# Interface mutations in a minibinder for heterodisulfide reductase subunit B

A helical tyrosine, ringed by glutamates, marked the modelled binding site on heterodisulfide reductase subunit B from *Aquifex aeolicus*. The structures and binding effects described here were computed, not measured, however plausible they may seem.

Target sequence: MAHKSKSPYLMYPEKEPFPILNKHSHYDHLFEEMYELEEKGEILVFRITEEYRPKYVYTRTGRIKVIPTNKLWHHKSCGQCGNIPGYPASIFWFMNKFGLDYLNEPHQTSCTAWNYHGSGTSNPVALAAVWLRNMHQAWKTGYYPLIHCGTSFGSYKETREQLIFNKELREAVKPILKKLGRLTEDGRIVIPQEIVHYSEWVHAMRDGNSRPLRKRKESPKE

Starting 64-residue minibinder: MSEERLRRLVERVKSIMRKEAADDPNAKVEAEVYEDEDGRPVLVAVIIYSNGRRRVFYFKLPPD

In silico complex, binder last:
């Protein structure tokens, strides 16, 4: 029908170059595809290890989410949240009060999520480039990204899905990141294992919310 | 999820971890399913380096 886009960079294409944008039913396959891309060396996954003191909480859909609780890179999001001094200050005060290792890192940009949701920008390559630039910066510091803004959180989750399922998007963003020095030495984009919101971190820090894990018993294979 | 699907994921995870440990050819890589008290699973991979250092990694499993 009438809305065939001539650019693969429109955020809301009218036809299936990005099936996830039109039908959000592929989350179950996201991590399988991500692991395949990681194995092939197409992406670098910024993975949560023991150094981040992870905790395991359930999402509303009953899945375990791995939440880093220490060594955190605080993403200040956009000008509304990042420039109102009380928002970052209260988060840092809380982190300091609990003796946590965190980084108030100055070399980050706005997430541009406001443009994604509010201004009608339709350029998925630009959005992906900004997200990937910020994730690369966090990865360089070794501190794991923690996002305090719900709009940024949603935008980053959707952008990760698009990057995993859309090879054309990954290839389109790489020249931009290369010019910015935001690829790994061997030319890979950096994608975090989990996209983590501040509220999830608070939830995971509370006693009783983390789930102890044990090795699954070898039940009969039936 | 199917036993074959799980097996493929475990093999892929071991491959990823072998690459992560490439600097130590004597490192051991293990990957097994862990679960909480309610039986909800996660795949846990461990690298055991030749000097005894351990690194633990967590991989999500598909639902079911």
């Amino acid at each position: 029908m009438a809305h065939k886009s001539k650019s693969p960079y429109l955020m809301y294409p009218e036809k299936e170059p990005f099936p996830i944008l039109n039908k959000h039913s592929h989350y179950d396959h996201l991590f399988e595809e991500m692991y395949e891309l990681e194995e092939k060396g197409e992406i670098l996954v910024f993975r949560i290890t023991e150094e981040y003191r992870p905790k395991y909480v359930y999402t509303r859909t009953g899945r375990i989410k791995v939440i880093p609780t220490n060594k955190l890179w605080h993403h200040k999001s956009c000008g509304q949240c990042g420039n109102i001094p009380g928002y970052p200050a209260s988060i840092f005060w809380f982190m300091n009060k609990f003796g946590l290792d965190y980084l108030n890192e100055p070399h980050q940009t706005s997430c541009t999520a406001w443009n994604y949701h509010g201004s009608g920008t339709s350029n998925p390559v630009a959005l992906a480039a900004v997200w990937l630039r910020n994730m690369h910066q966090a990865w360089k510091t070794g501190y794991y990204p923690l996002i305090h803004c719900g709009t940024s959180f949603g935008s980053y989750k959707e952008t990760r899905e698009q990057l995993i399922f859309n090879k054309e998007l990954r290839e389109a963003v790489k020249p931009i990141l290369k010019k910015l020095g935001r690829l790994t030495e061997d030319g890979r984009i950096v994608i975090p294992q989990e996209i983590v919101h501040y509220s999830e971190w608070v939830h995971a820090m509370r006693d009783g919310n983390s789930r102890p894990l044990r090795k699954r018993k070898e039940s009969p294979k039936e | 999820m199917s036993e074959e699907r799980l097996r493929r994921l475990v093999e892929r995870v071991k491959s990823i971890m072998r690459k992560e440990a490439a600097d130590d050819p004597n490192a051991k890589v293990e990957a097994e399913v862990y679960e909480d008290e309610d039986g909800r699973p996660v795949l846990v991979a461990v690298i055991i380096y030749s000097n005894g250092r351990r690194r633990v990694f967590y991989f999500k499993l598909p639902p079911d």

That tyrosine, target Y35, lay against binder R12, I16 and F59. The binder's first helix followed the acidic target helix, its first strand paired with the basic segment around target R214 and R216, and its third strand led into a loop beside target F31. Each step mutated the best design up to that point, called the parent.

## 1. R40Q + Y49E

R40Q + Y49E was a probable improvement in predicted binding. In the binder's second strand, R40 had rested against target Y58, whereas Q40 found no stable partner. Position 49 made no lasting target contact as either residue. Elsewhere, binder E3 gained a salt bridge to target R216, and binder V13 reached target Y35. The contacts at the mutated positions did not explain the gain, and neither mutation was tested alone. Both were carried forward.

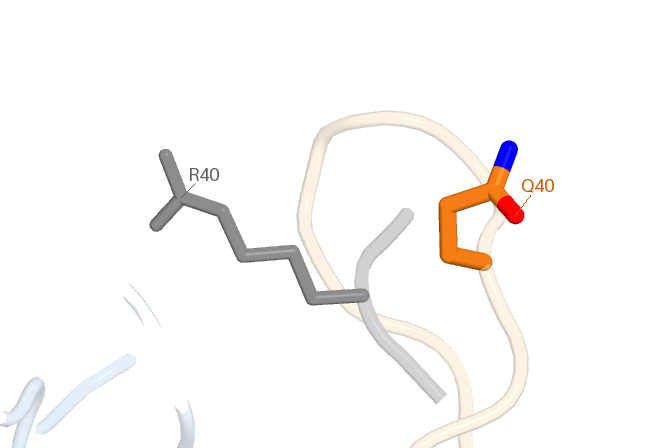
R40Q, with the old binder laid onto the new pose, the old side chain gray and the new one orange; target residues, blue in close-ups, are too distant to appear. In every panel, a dashed line is a polar contact in that particular model; a bond that most other predictions lack is treated as absent in the text.

## 2. I16K + L43F

Next to the parent, the I16K + L43F variant was predicted to bind far worse. It could not be placed reliably on the target. Binder I16, in the helix, had touched target Y35, E38 and E39, while binder L43, in the second strand, had met target Y56 and L213. Lysine may have been a poor substitute against the tyrosine ring despite the nearby acids, or phenylalanine may have been too bulky. The parent was retained.

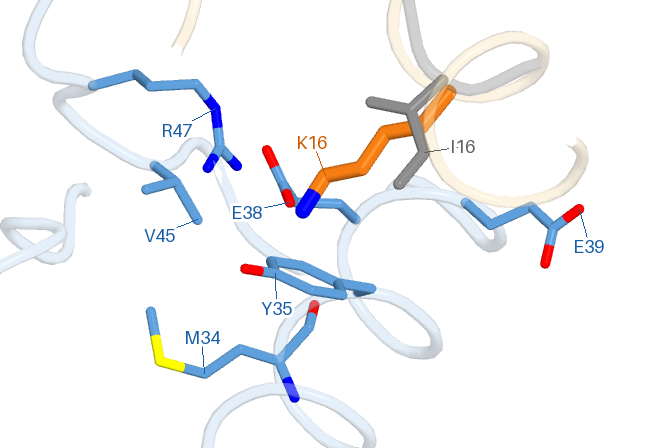
I16K, laid onto the parent's pose, near target Y35, E38 and E39.

## 3. K60P

With K60P applied, binding was expected to strengthen. In the loop after the binder's third strand, K60 had formed a salt bridge with target E194 and a hydrogen bond to the backbone of target I64. Proline gave up both, but still lay against target F31 and V66 and kept the backbone hydrogen bond to target Y35. Its compact ring probably suited this nonpolar patch and stiffened the loop, outweighing the lost polar contacts. K60P was kept.

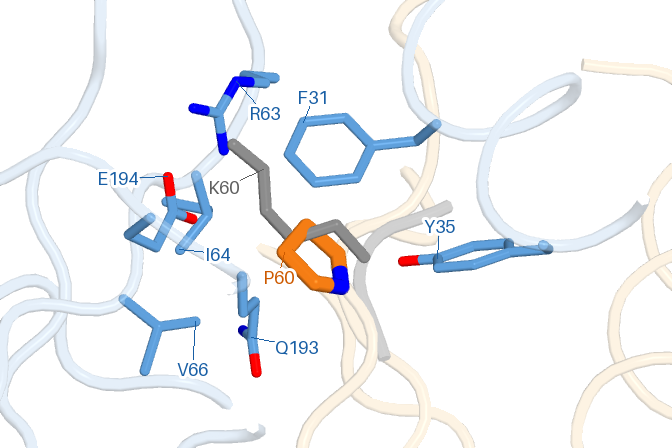
K60P among target F31, Y35, I64, V66 and E194.

## 4. E3W + F59W

Incorporating E3W + F59W sharply reduced the computed affinity. Near the start of the binder's helix, W3 exchanged a salt bridge with target R216 for packing against R216 and P220. In the third strand, F59 had touched both target Y35 and R47, but W59 held only Y35. Binder S15 also lost its hydrogen bond to target E39, and binder E20 came near the like-charged target E38. The larger rings may have shifted the helix, though their separate effects were unresolved. Both mutations were discarded.

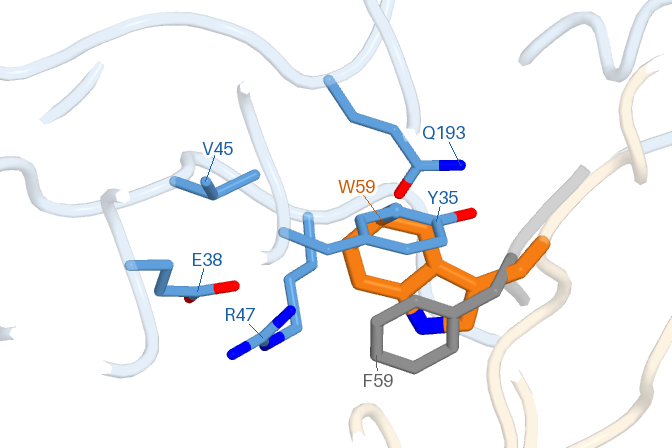
F59W beside target Y35, E38 and R47.

## 5. V33E

The V33E variant seemed, in the model, to bind less strongly than the parent. This first-strand position kept its backbone hydrogen bond and packing with target R216, and glutamate added a salt bridge to the same arginine. However, binder V13, V42 and L43 lost their respective contacts with target Y35, I64 and Y56. Charged groups pay to shed water, so the new pair may have been worth less than the lost nonpolar packing. Valine stayed.

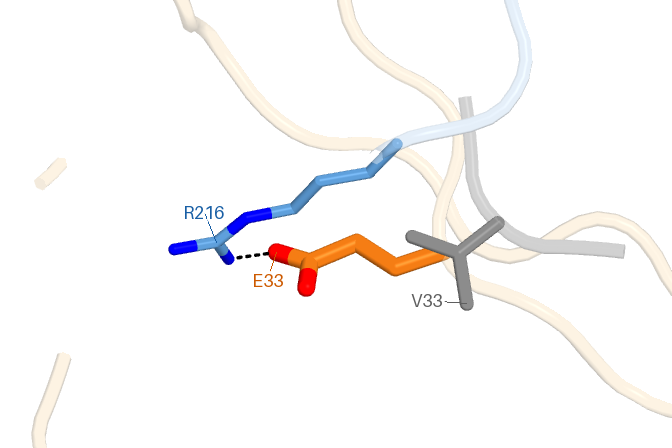
V33E next to target R216.

## 6. Y58E

Y58E in the binder was expected to lower affinity greatly. The third-strand tyrosine had lain against target T49, E50, P54 and V66, with backbone hydrogen bonds to target I48 and Q193. The variant yielded no dependable model of the complex. Glutamate would have brought a negative charge against nonpolar side chains and close to target E50, a likely mismatch on both counts. It was not adopted.

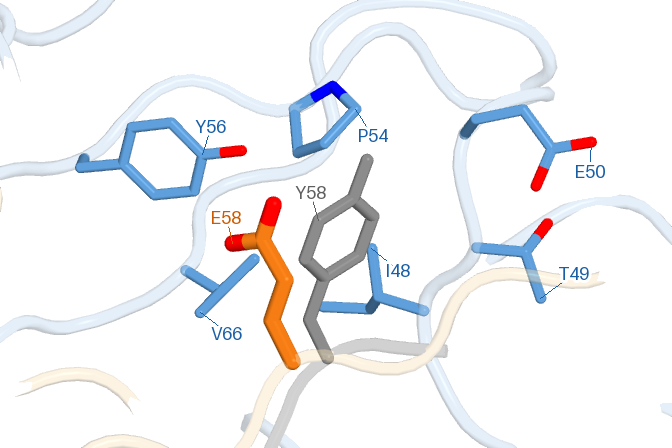
Binder Y58E, superimposed on the parent's pose, with target T49, E50, P54 and V66.

## 7. P63Y

P63Y was a probable impairment of predicted binding. In the binder's terminal loop, proline had only grazed target Y27, D28, T61, G62 and R63. Tyrosine settled against the last three and made a backbone hydrogen bond to D28. Meanwhile, binder V56 and Y58 lost backbone hydrogen bonds to target E50 and I48, respectively. Closer contact at the tail may therefore have come at the expense of the third strand. The parent was unchanged.

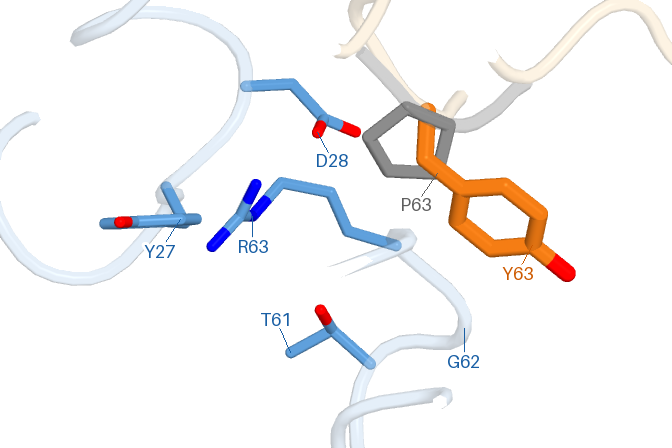
P63Y near target D28, T61, G62 and R63.

## 8. E49Y + P60L

Compared with the parent, the E49Y + P60L variant was modelled as binding worse. Binder position 49, restored to tyrosine, still had no persistent target contact. In the loop, L60 kept target F31 and the backbone hydrogen bond to target Y35, but touched target E194 in place of V66. Binder E32 also lost its salt bridge to target K215. Losing proline's fit was a plausible cause, although the reversion could have contributed. Neither mutation was kept.

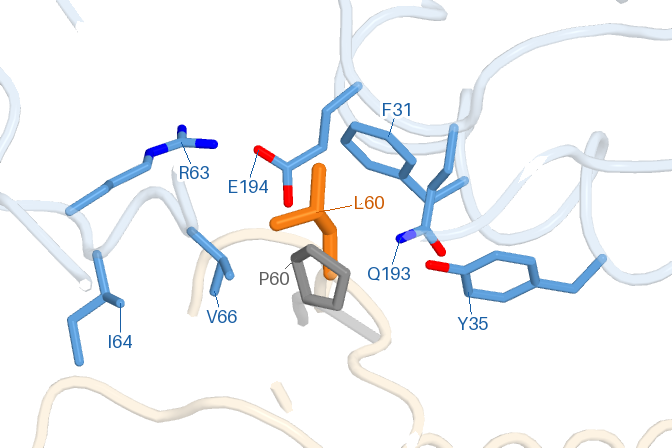
P60L with target F31, Y35, V66 and E194.

## 9. R5K + Y58V

When R5K + Y58V was applied, the predicted hold on the target strengthened. In the binder's helix, K5 preserved the salt bridge to target E32 and also packed against it. In the third strand, V58 kept target V66 and the backbone hydrogen bond to target Q193, gained target Y56, and let go of target I48, T49, E50 and P54.

Read alongside Y58E, this suggested that binder position 58 needed nonpolar surface more than a large ring. The gain could not be assigned to either mutation alone, and both entered the parent.

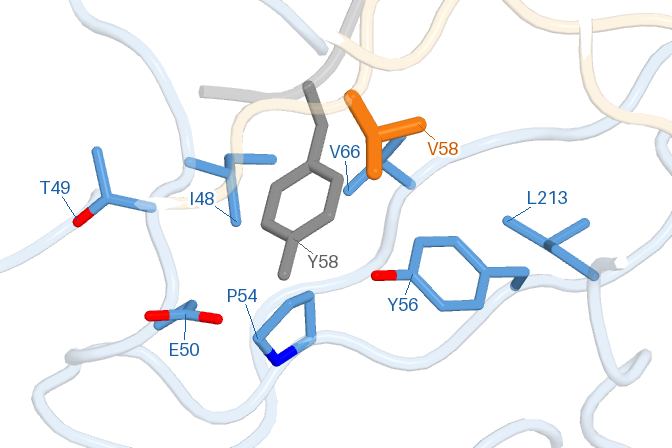
Binder Y58V among target E50, P54, Y56 and V66.

## 10. F59R

Introducing F59R cut the predicted affinity severely. In the binder's third strand, phenylalanine had packed against target Y35 and R47; with arginine, no trustworthy bound arrangement emerged. The mutation removed an aromatic face and would have placed a positive charge near target R47, either of which could account for the loss. F59 was retained.

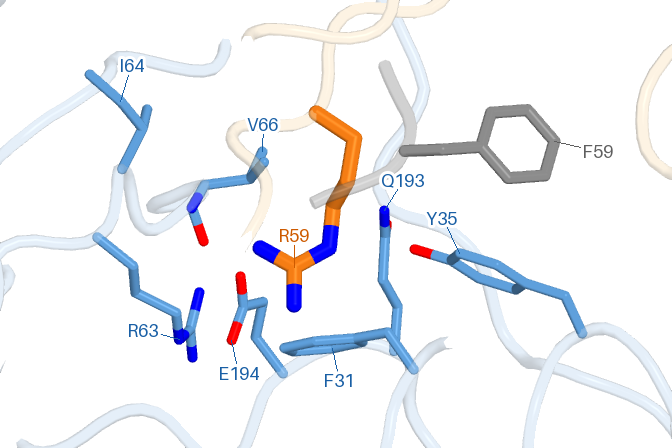
F59R, laid onto the parent's pose, with target F31, Y35, V66 and Q193.

## 11. K5N + Q40L

The K5N + Q40L variant appeared in the model to bind far less strongly than the parent. Shorter and uncharged, binder N5 lost the helix's salt bridge and packing with target E32. Binder Q40 had by now come to rest against target Y58 and I64, and leucine kept both contacts, although nearby binder D36 lost its salt bridge to target R211. The missing charge pairs offered a likely explanation, but neither mutation was isolated. Both were dropped.

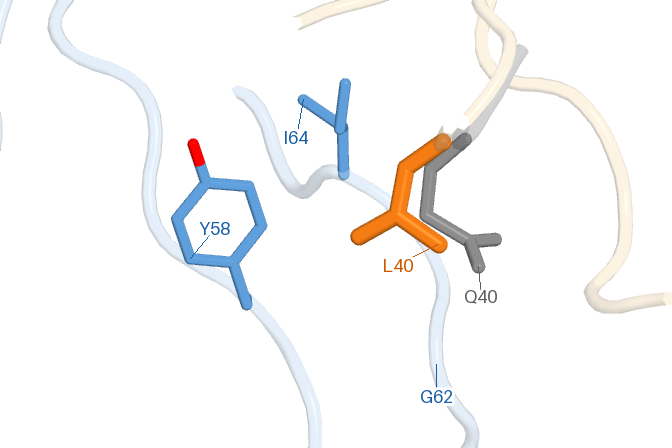
Q40L beside target Y58, G62 and I64.

## 12. E37Y + P60T

E37Y + P60T in the binder was expected to lower affinity substantially. The variant's position on the target was too uncertain to interpret. In the parent, E37, in the loop after the first strand, had formed a salt bridge with target R211, while P60 had nestled against target F31, V66 and Q193. Tyrosine could not supply the charge, and threonine lacked proline's rigid ring, so either might have been responsible. The parent stood.

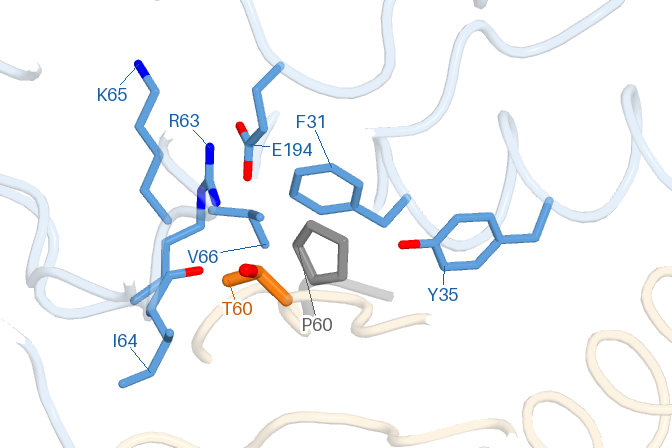
P60T, superimposed on the parent's pose, near target F31, Y35 and V66.

## 13. P60M

P60M was a probable, and large, impairment of computed binding. Methionine kept the loop's contact with target F31 and its backbone hydrogen bond to target Y35, but touched target I64 instead of V66 and Q193. The salt bridge from binder D36 to target R211 also disappeared. As a single mutation, it indicated that hydrophobicity alone was insufficient here, and that proline's shape or backbone restraint probably mattered. Proline remained.

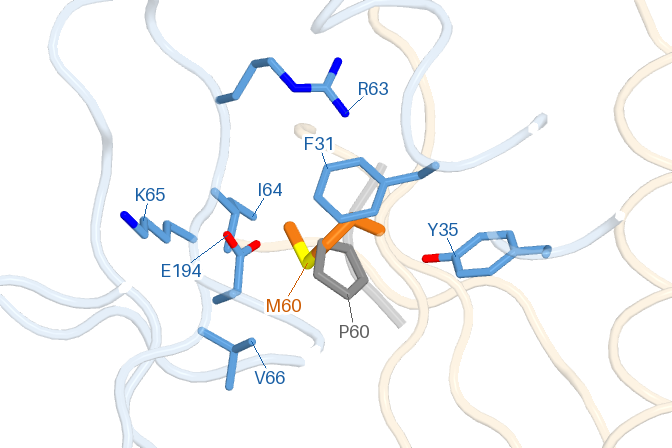
P60M among target F31, Y35, I64 and V66.

## 14. D38E + V56I

Next to the parent, the D38E + V56I variant was predicted to bind better. In the loop between the binder's first two strands, E38 still touched target Y58 but lacked aspartate's hydrogen bond to it and salt bridge to target R211. In the third strand, I56 stayed against target E50 and added a backbone hydrogen bond to it. Isoleucine may have seated the strand better, but these mixed changes did not clearly explain the gain or single out either mutation. Both were carried forward.

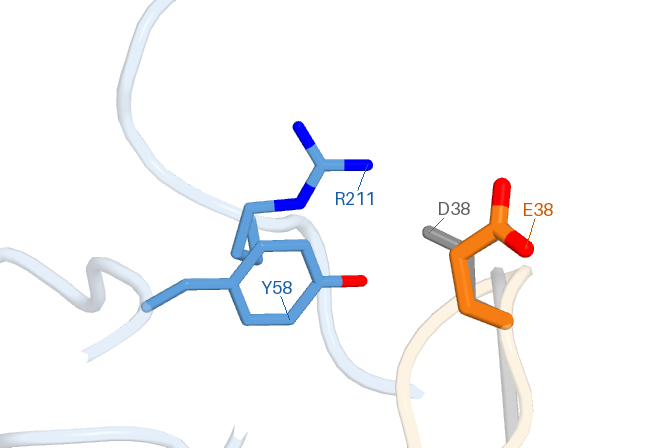
Binder D38E with target Y58 and R211.

## 15. Y34W + P60Q

With Y34W + P60Q applied, binding was expected to weaken markedly. In the binder's first strand, W34 touched target L213, R214 and K215, just as tyrosine had. In the loop, Q60 preserved proline's contacts and added hydrogen bonds to target Y35, Q193 and E194. Elsewhere, binder D36 no longer packed against target I64 and R211, and binder E37 lost its salt bridge to R211. The contacts at the mutated positions did not explain the decline, though a looser loop might have contributed. The pair was rejected.

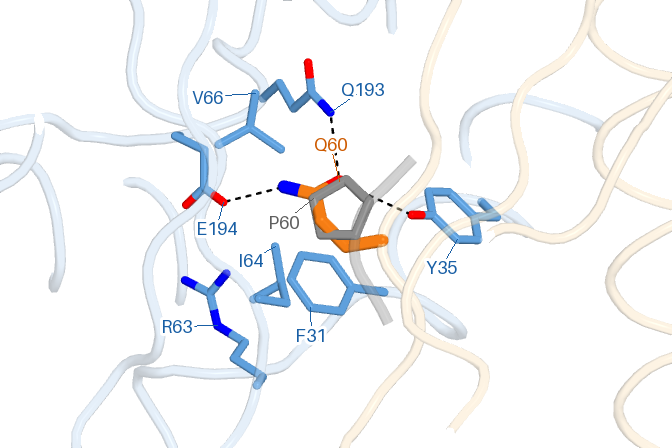
P60Q beside target F31, Y35, Q193 and E194.

## 16. V33D + P63Y

Incorporating V33D + P63Y greatly reduced the modelled affinity. Binder D33 maintained the first strand's backbone hydrogen bond and packing with target R216 but formed no salt bridge. In the terminal loop, Y63 touched target D28 instead of T61, G62 and R63. Binder D36 and E37 also lost contacts with target R211. Since V33E and P63Y had each been unfavorable alone, both mutations here plausibly contributed. Neither was retained.

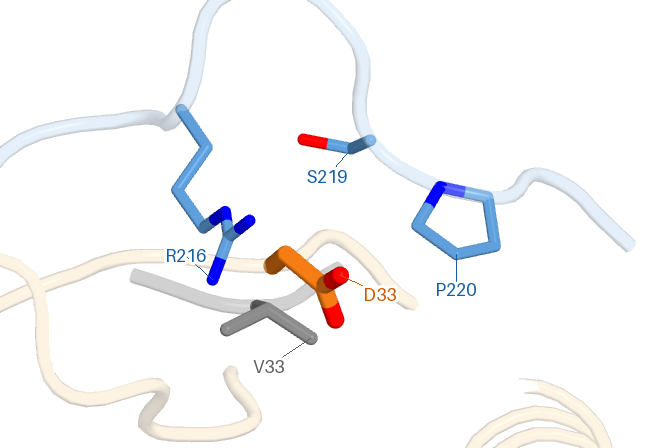
V33D near target R216, S219 and P220.

## 17. P60I + P63Y

The P60I + P63Y variant seemed, by prediction, to bind much less strongly than the parent. Binder I60 kept target F31 and the backbone hydrogen bond to target Y35 but, like methionine, traded target V66 and Q193 for I64. Binder Y63 touched only target R63, losing T61 and G62. Removing two prolines probably left the terminal loop less well shaped for the site. The parent was kept.

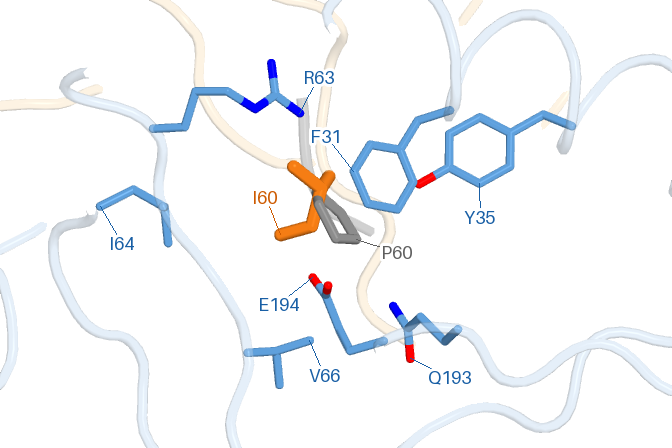
P60I with target F31, Y35, I64 and V66.

## Final design and interface preferences

The best design came from step 14. It carried R5K + D38E + R40Q + Y49E + V56I + Y58V + K60P and was predicted to bind far better than the starting minibinder.

Final sequence: MSEEKLRRLVERVKSIMRKEAADDPNAKVEAEVYEDEEGQPVLVAVIIESNGRRRIFVFPLPPD

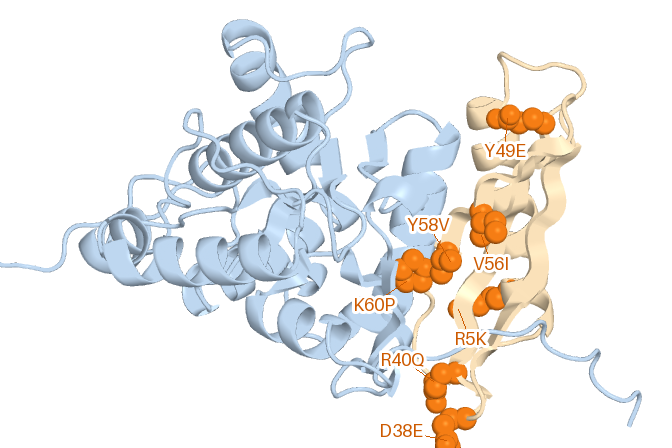
The final complex, with the target pale blue, the binder pale orange and the side chains that differ from the start shown as orange spheres.

The predictions most clearly favored proline at binder position 60, against target F31, V66 and Q193, with a backbone hydrogen bond to target Y35. K60P was the only gain traced to a single mutation, and every variant that replaced this proline fared worse, although only methionine was tested alone. Proline was also preferred to tyrosine at position 63. In the third strand, the favored side chains were nonpolar: isoleucine at 56, valine at 58 facing target Y56 and V66, and phenylalanine at 59 against target Y35 and R47.

On either side, the favored design matched the target's charges. Its helix offered R12, S15 and K19 to target E39, with nonpolar I16 against target Y35. A basic residue at position 5 may also have helped, though K5 was not among the final contacts. Along the target's basic segment, binder V33 and E35 paired through their backbones, Y34 supplied packing, and binder E32, E35, D36 and E37 formed salt bridges with target K215, R216 or R211.

The predictions argued against glutamate at binder position 58, arginine at 59 and acids at 33, and, less certainly because they came in pairs, against lysine at 16 and tryptophan at 59. An added salt bridge or hydrogen bond was no assurance of better predicted binding; preserving nonpolar packing and the loop's prolines was the more dependable choice.